# Side-chain changes in a minibinder against 4a-hydroxytetrahydrobiopterin dehydratase

The target was 4a-hydroxytetrahydrobiopterin dehydratase from Saccharomycetaceae, or possibly one domain of it: MFNKIVKSEAERVSAADLQKALKQLKGWTHDNSRLVREVAFKDYQLTWAFLTQVAMRSHLWGHHPLITTSYTSVRLELQTHDLEMSPGVSNIDVKLAKQIEKYISQHQ

The starting design was a 75-residue minibinder: GEEFDFDDEEDEAAFRALFRQAMQAAPAMGPDATVRFEYIGDDDDDRNAMWRIYIENADGKTAEFLFTANGLYVQ

Predicted complex (target, then binder):
Amino acid sequence: MFNKIVKSEAERVSAADLQKALKQLKGWTHDNSRLVREVAFKDYQLTWAFLTQVAMRSHLWGHHPLITTSYTSVRLELQTHDLEMSPGVSNIDVKLAKQIEKYISQHQ
Amino acid sequence: GEEFDFDDEEDEAAFRALFRQAMQAAPAMGPDATVRFEYIGDDDDDRNAMWRIYIENADGKTAEFLFTANGLYVQ
């Protein structure tokens, strides 16, 4: 049910809707047409458990973040490439960011 | 919570094993190594799933792995 169908419904978020989303997504920023989250965890095992959850959700939804991690620090960048005109932030990116926040809270 | 909505638990296990291999490679590069996961496969076809995992340590030493549904490839 949640596989590649979600990607076919990607729509660029308006500037107003993006600002609403960022108010609800504390800790996320909009930079270079990406949603960005930087977070640190207590130890390496929690960090890897979190990364595993993100990877599995990304595979299920067919939508993958750029992940940069060093020890217990993680940086996530979300963007949709298949938008009209240019890559940018879509409703799918906002949806994935909300899910990632649930995972962050579970491992903090 | 912690629930996963995977349709095929064997495919999930394969992805966990691939990410575990990256976890095992990163400590060998040192505690300050940076690991970057980039998906470069086809988002619409899981058979063409491909992850580029790039590791760089503080000394500038690098390692790169390509993971697919069919296995690990080292470059």

At the outset, the binder's first helix lay against a target helix bearing Trp48, Thr52, Ala55, Met56 and His59. Its first strand paired with the target strand at Ile67 and Thr69, and acidic binder loop residues formed salt bridges with target Lys4 and Lys7.

Nothing here was measured: all structures and effects on binding came from computation. Each variant was built on, and compared with, the best design so far, called the incumbent.

## Phe6Tyr and Phe37Tyr

Binder Phe6, in the first helix, rested on target Met56, His59 and Leu60. Binder Phe37, in the first strand, touched target Trp48 and Ile67. Changing both to tyrosine lowered predicted affinity, and no reliable pose emerged. A hydroxyl may have been costly in these largely nonpolar surroundings, but neither change could be singled out.

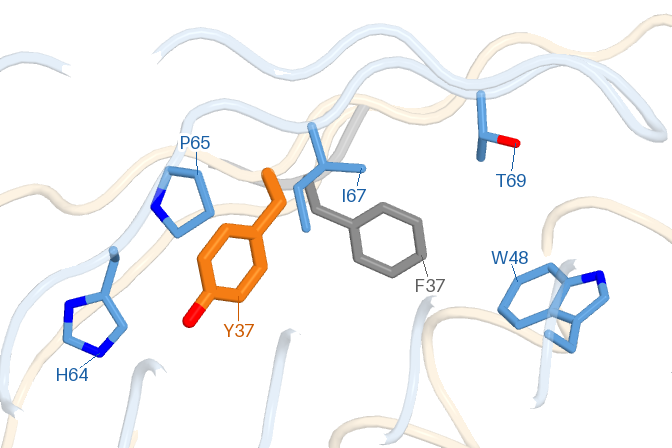
Phe37Tyr beside target Trp48, His64, Pro65, Ile67 and Thr69, with the old side chain gray, the new one orange and target residues blue. Each close-up shows one of several predicted models, with close polar atoms joined by dashes; the text counts only contacts that most of the models share.

## Tyr39Lys

Binder Tyr39, further along the first strand, lay against target His64. With lysine there, the variant underperformed in silico and could not be placed with confidence. A flexible, charged chain was probably a poor substitute for a flat ring against histidine.

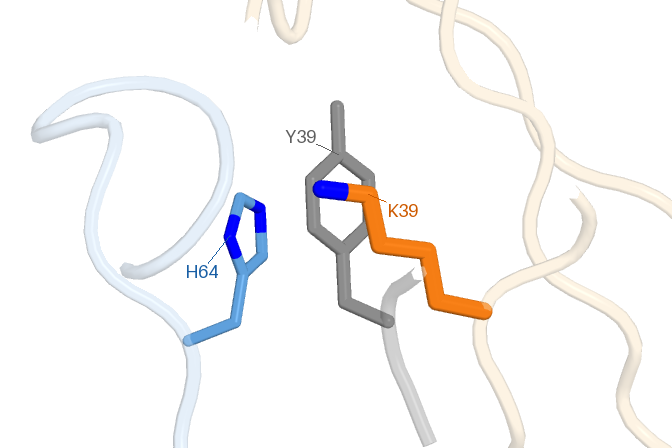
Tyr39Lys beside target His64.

## Thr68Val

Binder Thr68, in the third strand, had no steady contact with the target. The valine variant was predicted to bind more tightly and became the incumbent. Valine made no steady contact either, but the pose shifted, and binder Asp46 lost its salt bridge to target Lys4. The contacts did not explain the gain; replacing a hydroxyl with a methyl may have suited the binder's own fold.

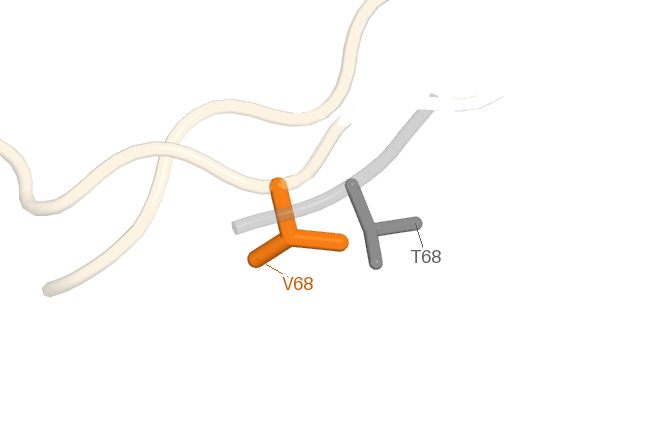
Thr68Val, with no target residue near enough to be drawn.

## Ala33Met and Tyr73Asp

Binder Ala33, in a loop, formed a backbone hydrogen bond with target Ser70, while binder Tyr73, near the C terminus, had no lasting contact. With methionine and aspartate in their places, predicted affinity fell sharply. No dependable pose remained to show whether the added bulk, the added charge or both were responsible.

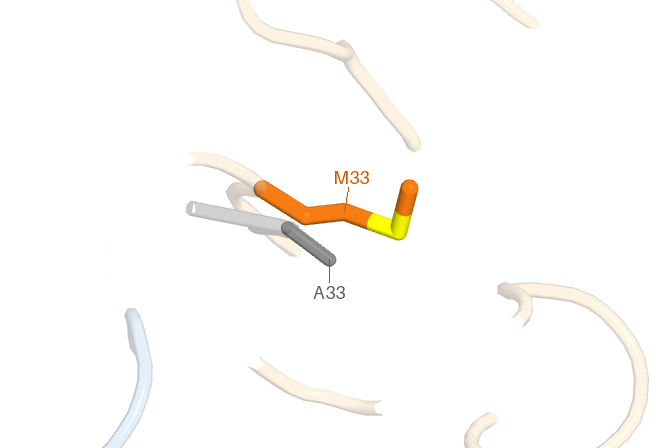
Ala33Met, with no target residue within drawing range.

## Tyr39Lys on the Thr68Val background

Binder Tyr39 still touched target His64 when lysine was tried in the new incumbent. This variant ranked far lower. Its placement was again uncertain, in keeping with a role for the ring in seating the strand.

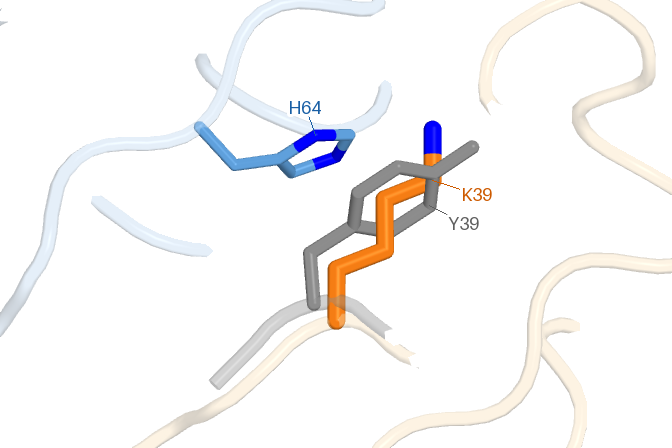
Tyr39Lys next to target His64.

## Met23Ala

Binder Met23, late in the first helix, contacted target Tyr44 and Trp48 and made a backbone hydrogen bond to Tyr44. Trimming it to alanine was predicted to be harmless but no improvement, and was not kept. Alanine retained the hydrogen bond and the Trp48 contact. Elsewhere, binder Glu2 gained contacts with target Arg57, Gln99 and Tyr103, while binder Arg36 left target Thr68. The long methionine side chain appeared dispensable.

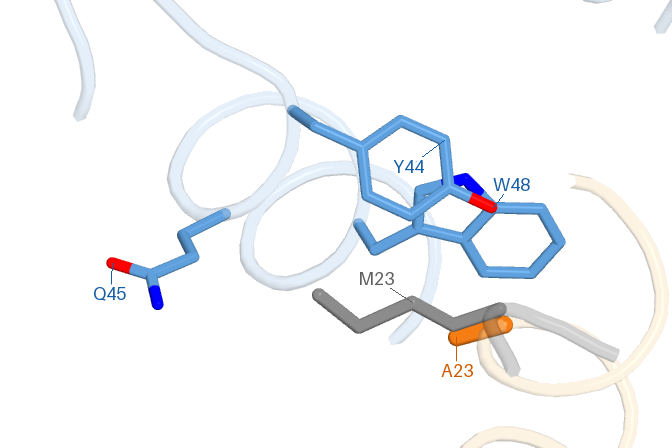
Met23Ala with target Tyr44, Gln45 and Trp48.

## Phe6Ile

Binder Phe6, still resting on target Met56, His59 and Leu60, was changed to isoleucine. The variant was predicted to bind much more weakly and yielded no trustworthy pose. Hydrophobicity alone was apparently insufficient, and branching close to the backbone may have fitted this helical position badly.

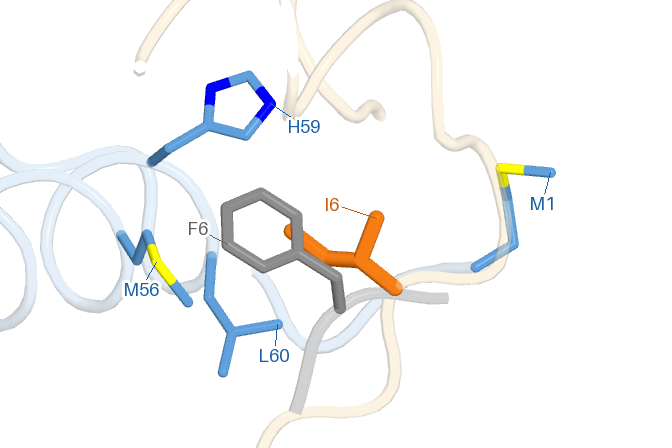
Phe6Ile near target Met1, Met56, His59 and Leu60.

## Arg16Tyr and Arg36His

Binder Arg16, in the first helix, leaned on target Met56, and binder Arg36, in the first strand, on target Leu66 and Thr68. Exchanging them for tyrosine and histidine was predicted to be very harmful. The complex could not be modelled confidently, and the loss could not be divided between the changes.

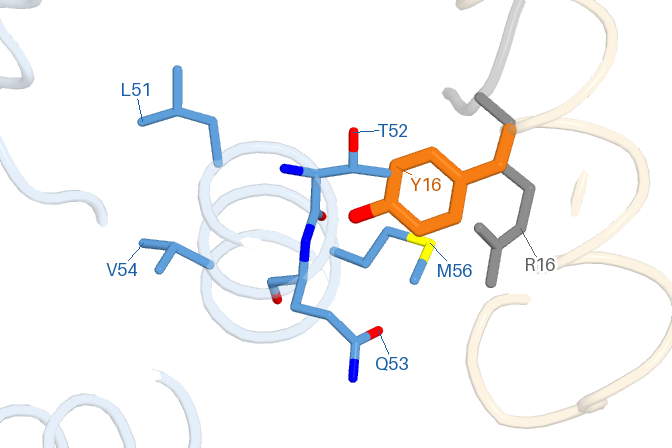
Arg16Tyr, with the variant laid onto the earlier design's pose, near target Leu51, Thr52, Gln53, Val54 and Met56.

## Arg16Tyr

Binder Arg16, the neighbor of target Met56, was next changed to tyrosine by itself. Predicted affinity dropped steeply, again without a credible pose. This change alone thus sufficed for a large loss, leaving the effect of Arg36His unknown. Arginine can lay its chain on a surface and turn its charge toward water, which a rigid ring may have been unable to imitate.

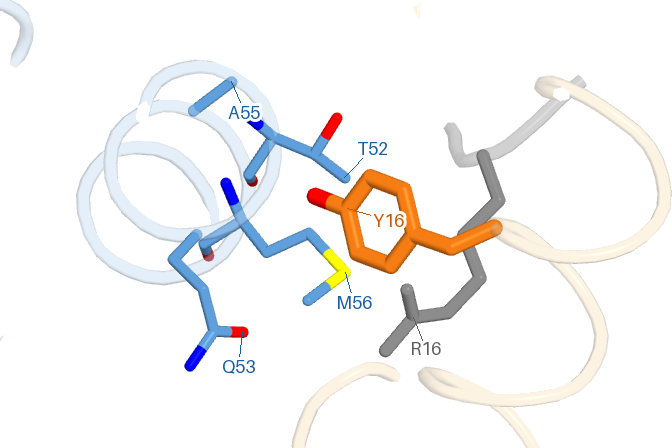
Arg16Tyr, overlaid on the earlier design's pose, with target Thr52, Gln53, Ala55 and Met56.

## Phe15Tyr

Binder Phe15, midway along the first helix, sat against target Ala55, Met56 and His59. The tyrosine variant ranked lower. It kept those contacts and added a hydrogen bond to His59, while binder Phe6 lost touch with target Leu60. The new bond may not have repaid the cost of taking a hydroxyl out of water.

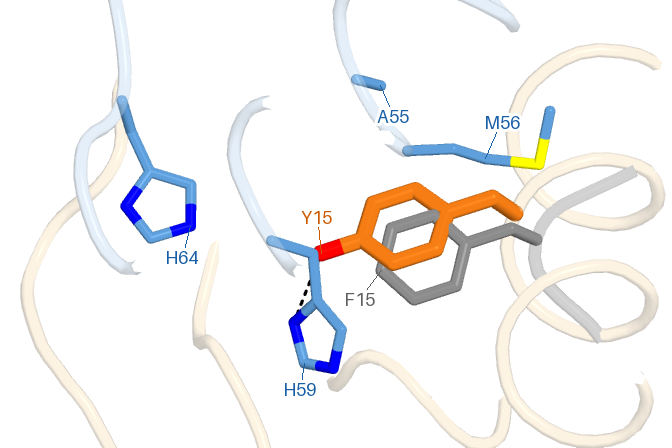
Phe15Tyr among target Ala55, Met56, His59 and His64.

## Phe6Ala and Phe37Ile

Binder Phe6 covered target Met56, His59 and Leu60. Binder Phe37 touched target Trp48, Leu51 and Ile67 and paired with the Ile67 backbone. The variant with alanine and isoleucine, respectively, outperformed the incumbent in silico and replaced it.

Ala6 made no steady contact, whereas Ile37 kept Trp48, Ile67 and the backbone pairing. Binder Trp51 gained target Ala55, while binder Arg16 and Arg36 lost target Met56 and Thr68, respectively. Isoleucine favors strands and alanine favors helices, so either or both might have helped. The ring at position 6 was dispensable in this combination, suggesting that Phe6Ile had suffered from more than its removal.

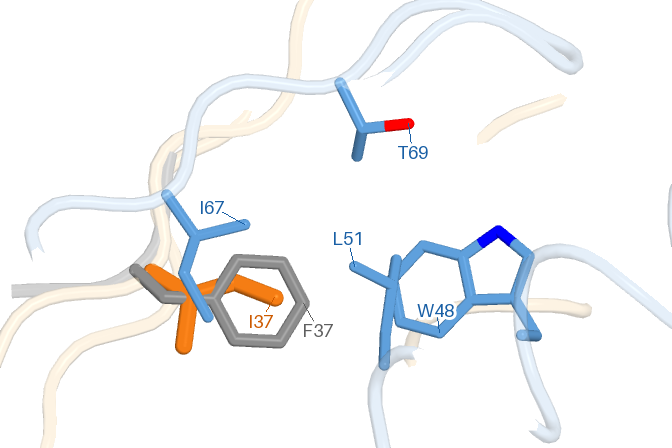
Phe37Ile with target Trp48, Leu51, Ile67 and Thr69.

## Phe19Met

Binder Phe19, in the first helix, contacted target Trp48, Leu51, Thr52 and Ala55. Methionine left predicted affinity about level and was not adopted. It retained these contacts except Ala55, and binder Phe4 reached target Met56. The patch seemed to accept nonpolar bulk with or without a ring.

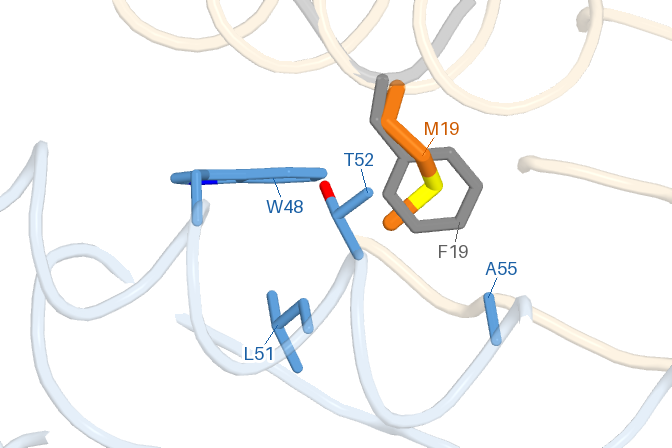
Phe19Met against target Trp48, Leu51, Thr52 and Ala55.

## Tyr73Ser

Binder Tyr73, in the C-terminal loop, now grazed target Asn3. The serine variant ranked about equally, so the incumbent stood. Ser73 touched target Phe2, and binder Ala69 met target His59. The tyrosine ring apparently contributed little at this stage.

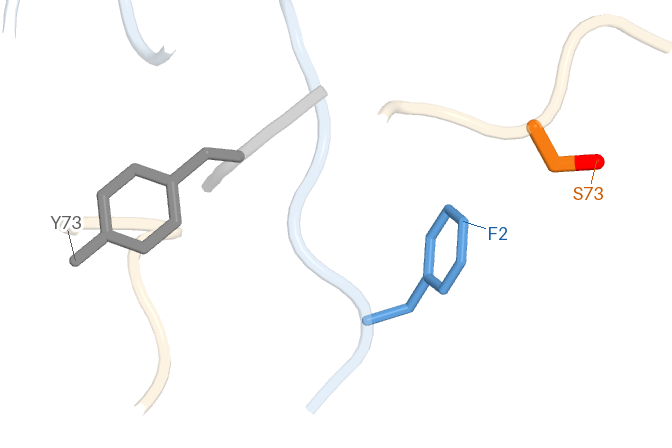
Tyr73Ser near target Phe2, with the old binder laid onto the new pose.

## Met23Gln and Pro27Glu

Binder Met23 touched target Tyr44 and Trp48, and binder Pro27, toward the end of the same helix, also touched Tyr44. With glutamine at 23 and glutamate at 27, predicted affinity rose, and both changes were carried forward.

Gln23 preserved methionine's contacts and added a hydrogen bond to target Gln45. Glu27 stayed against Tyr44 and gained a backbone hydrogen bond to it. Further away, binder Asp5 formed a salt bridge with target Lys4 and binder Asp8 engaged target Met1 and Phe2, while binder Phe19 and Glu38 lost target Leu51 and Leu66, respectively. The added polar bonds plausibly helped, though neither change was tested alone.

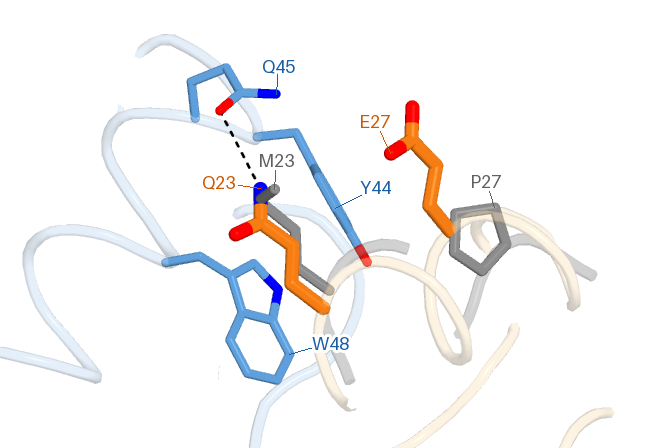
Met23Gln and Pro27Glu with target Tyr44, Gln45 and Trp48.

## Glu3Arg and Ala49Leu

Binder Glu3, in the opening loop, had no steady partner, and binder Ala49, in the second strand, only brushed target His59 and His64. The variant carrying arginine and leucine was predicted to bind more weakly. Arg3 came just within reach of target Lys4, Leu49 met target Ile5, and binder Trp51 gained target Ser58. However, binder Asp5 lost its salt bridge to Lys4, and binder Asp11 lost its hydrogen bond to target Asn3. Charge repulsion or extra bulk could have displaced the target's N-terminal segment.

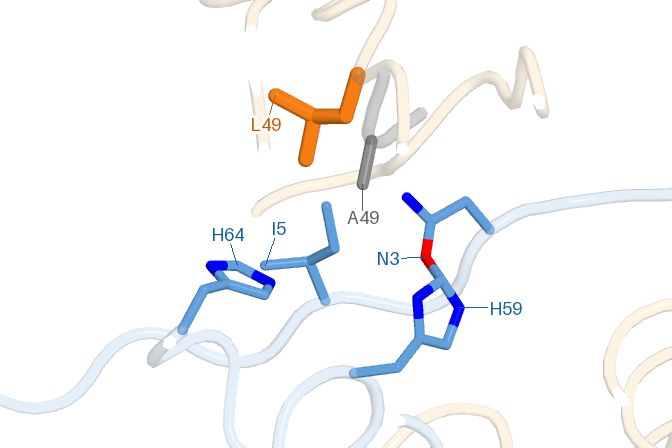
Ala49Leu near target Asn3, Ile5, His59 and His64.

## Tyr39Lys on the Met23Gln and Pro27Glu background

Binder Tyr39 remained against target His64, and lysine was substituted once more. The variant underperformed in silico. This time Lys39 could be seen touching His64, and binder Glu2 gained a hydrogen bond to target Trp61, but binder Asp8 and Asp11 lost theirs to target Asn3. Merely reaching His64 did not seem to replace what the ring supplied.

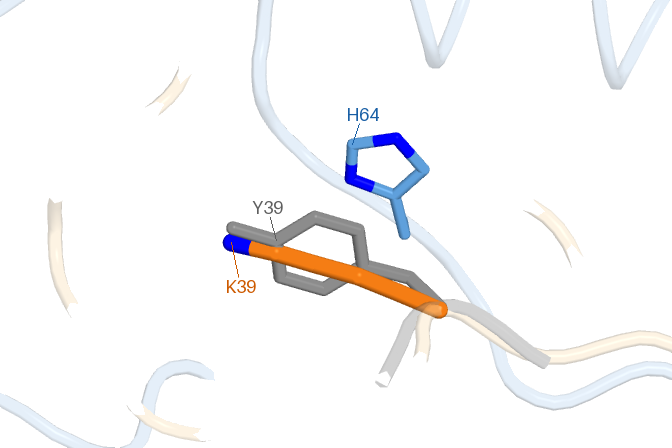
Tyr39Lys alongside target His64.

## Asp11Lys and Glu12Asp

In the first helix, binder Asp11 hydrogen-bonded to target Asn3, and binder Glu12 lay against target Phe2 and Met56. Lysine at 11 with aspartate at 12 was predicted to be harmful. Lys11 found no steady partner, and the shorter Asp12 kept only Met56. Binder Asp5 and Asp8 also lost contacts with target Lys4, Met1 and Phe2. Reversed charge, reduced reach or both probably loosened this region.

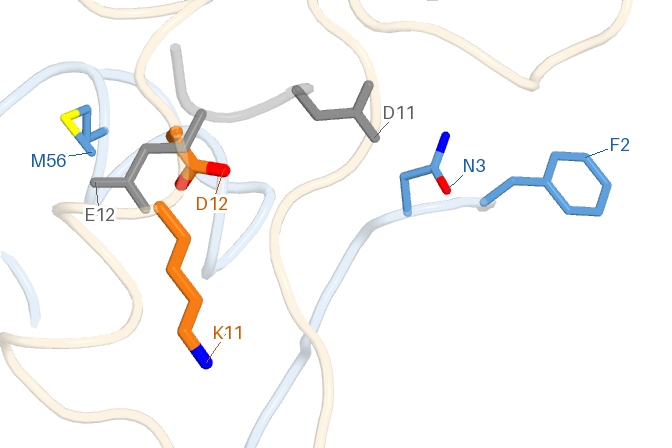
Asp11Lys and Glu12Asp with target Phe2, Asn3 and Met56.

## The final design

The best design combined Phe6Ala, Met23Gln, Pro27Glu, Phe37Ile and Thr68Val. It ranked far higher than the start, and its interface was predicted with confidence.

Final sequence: GEEFDADDEEDEAAFRALFRQAQQAAEAMGPDATVRIEYIGDDDDDRNAMWRIYIENADGKTAEFLFVANGLYVQ

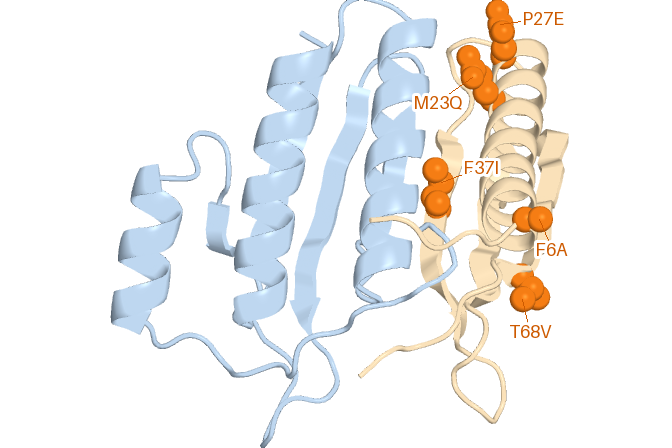
The final complex, with the target pale blue, the binder pale orange and side chains that differ from the start as orange spheres.

## What this target wants from a binder

The predictions favored a nonpolar face against the target helix: phenylalanine at binder position 15 for target Ala55, Met56 and His59, phenylalanine or methionine at 19, and the flexible Arg16 beside Met56. They also favored backbone pairing of binder Val35 and Ile37 with target Thr69 and Ile67, with both side chains against target Trp48 and the ring of binder Tyr39 on target His64.

At the edges, the preferred model used polar groups. Binder Gln23 and Glu27 met target Tyr44, with Gln23 also reaching Gln45, and the acidic binder residues Asp5, Asp8, Asp11 and Glu12 held the target's N-terminal segment. Binder residues 72 to 74 lay along that segment too, partly through backbone bonds. Away from direct contact, valine was favored at binder position 68, and alanine at 6 when paired with Ile37.

The predictions argued against tyrosine at binder positions 15 or 16, isoleucine at 6 and lysine at 39. Replacing the acids at 3 or 11 with basic residues also looked unfavorable, although this was seen only in paired changes.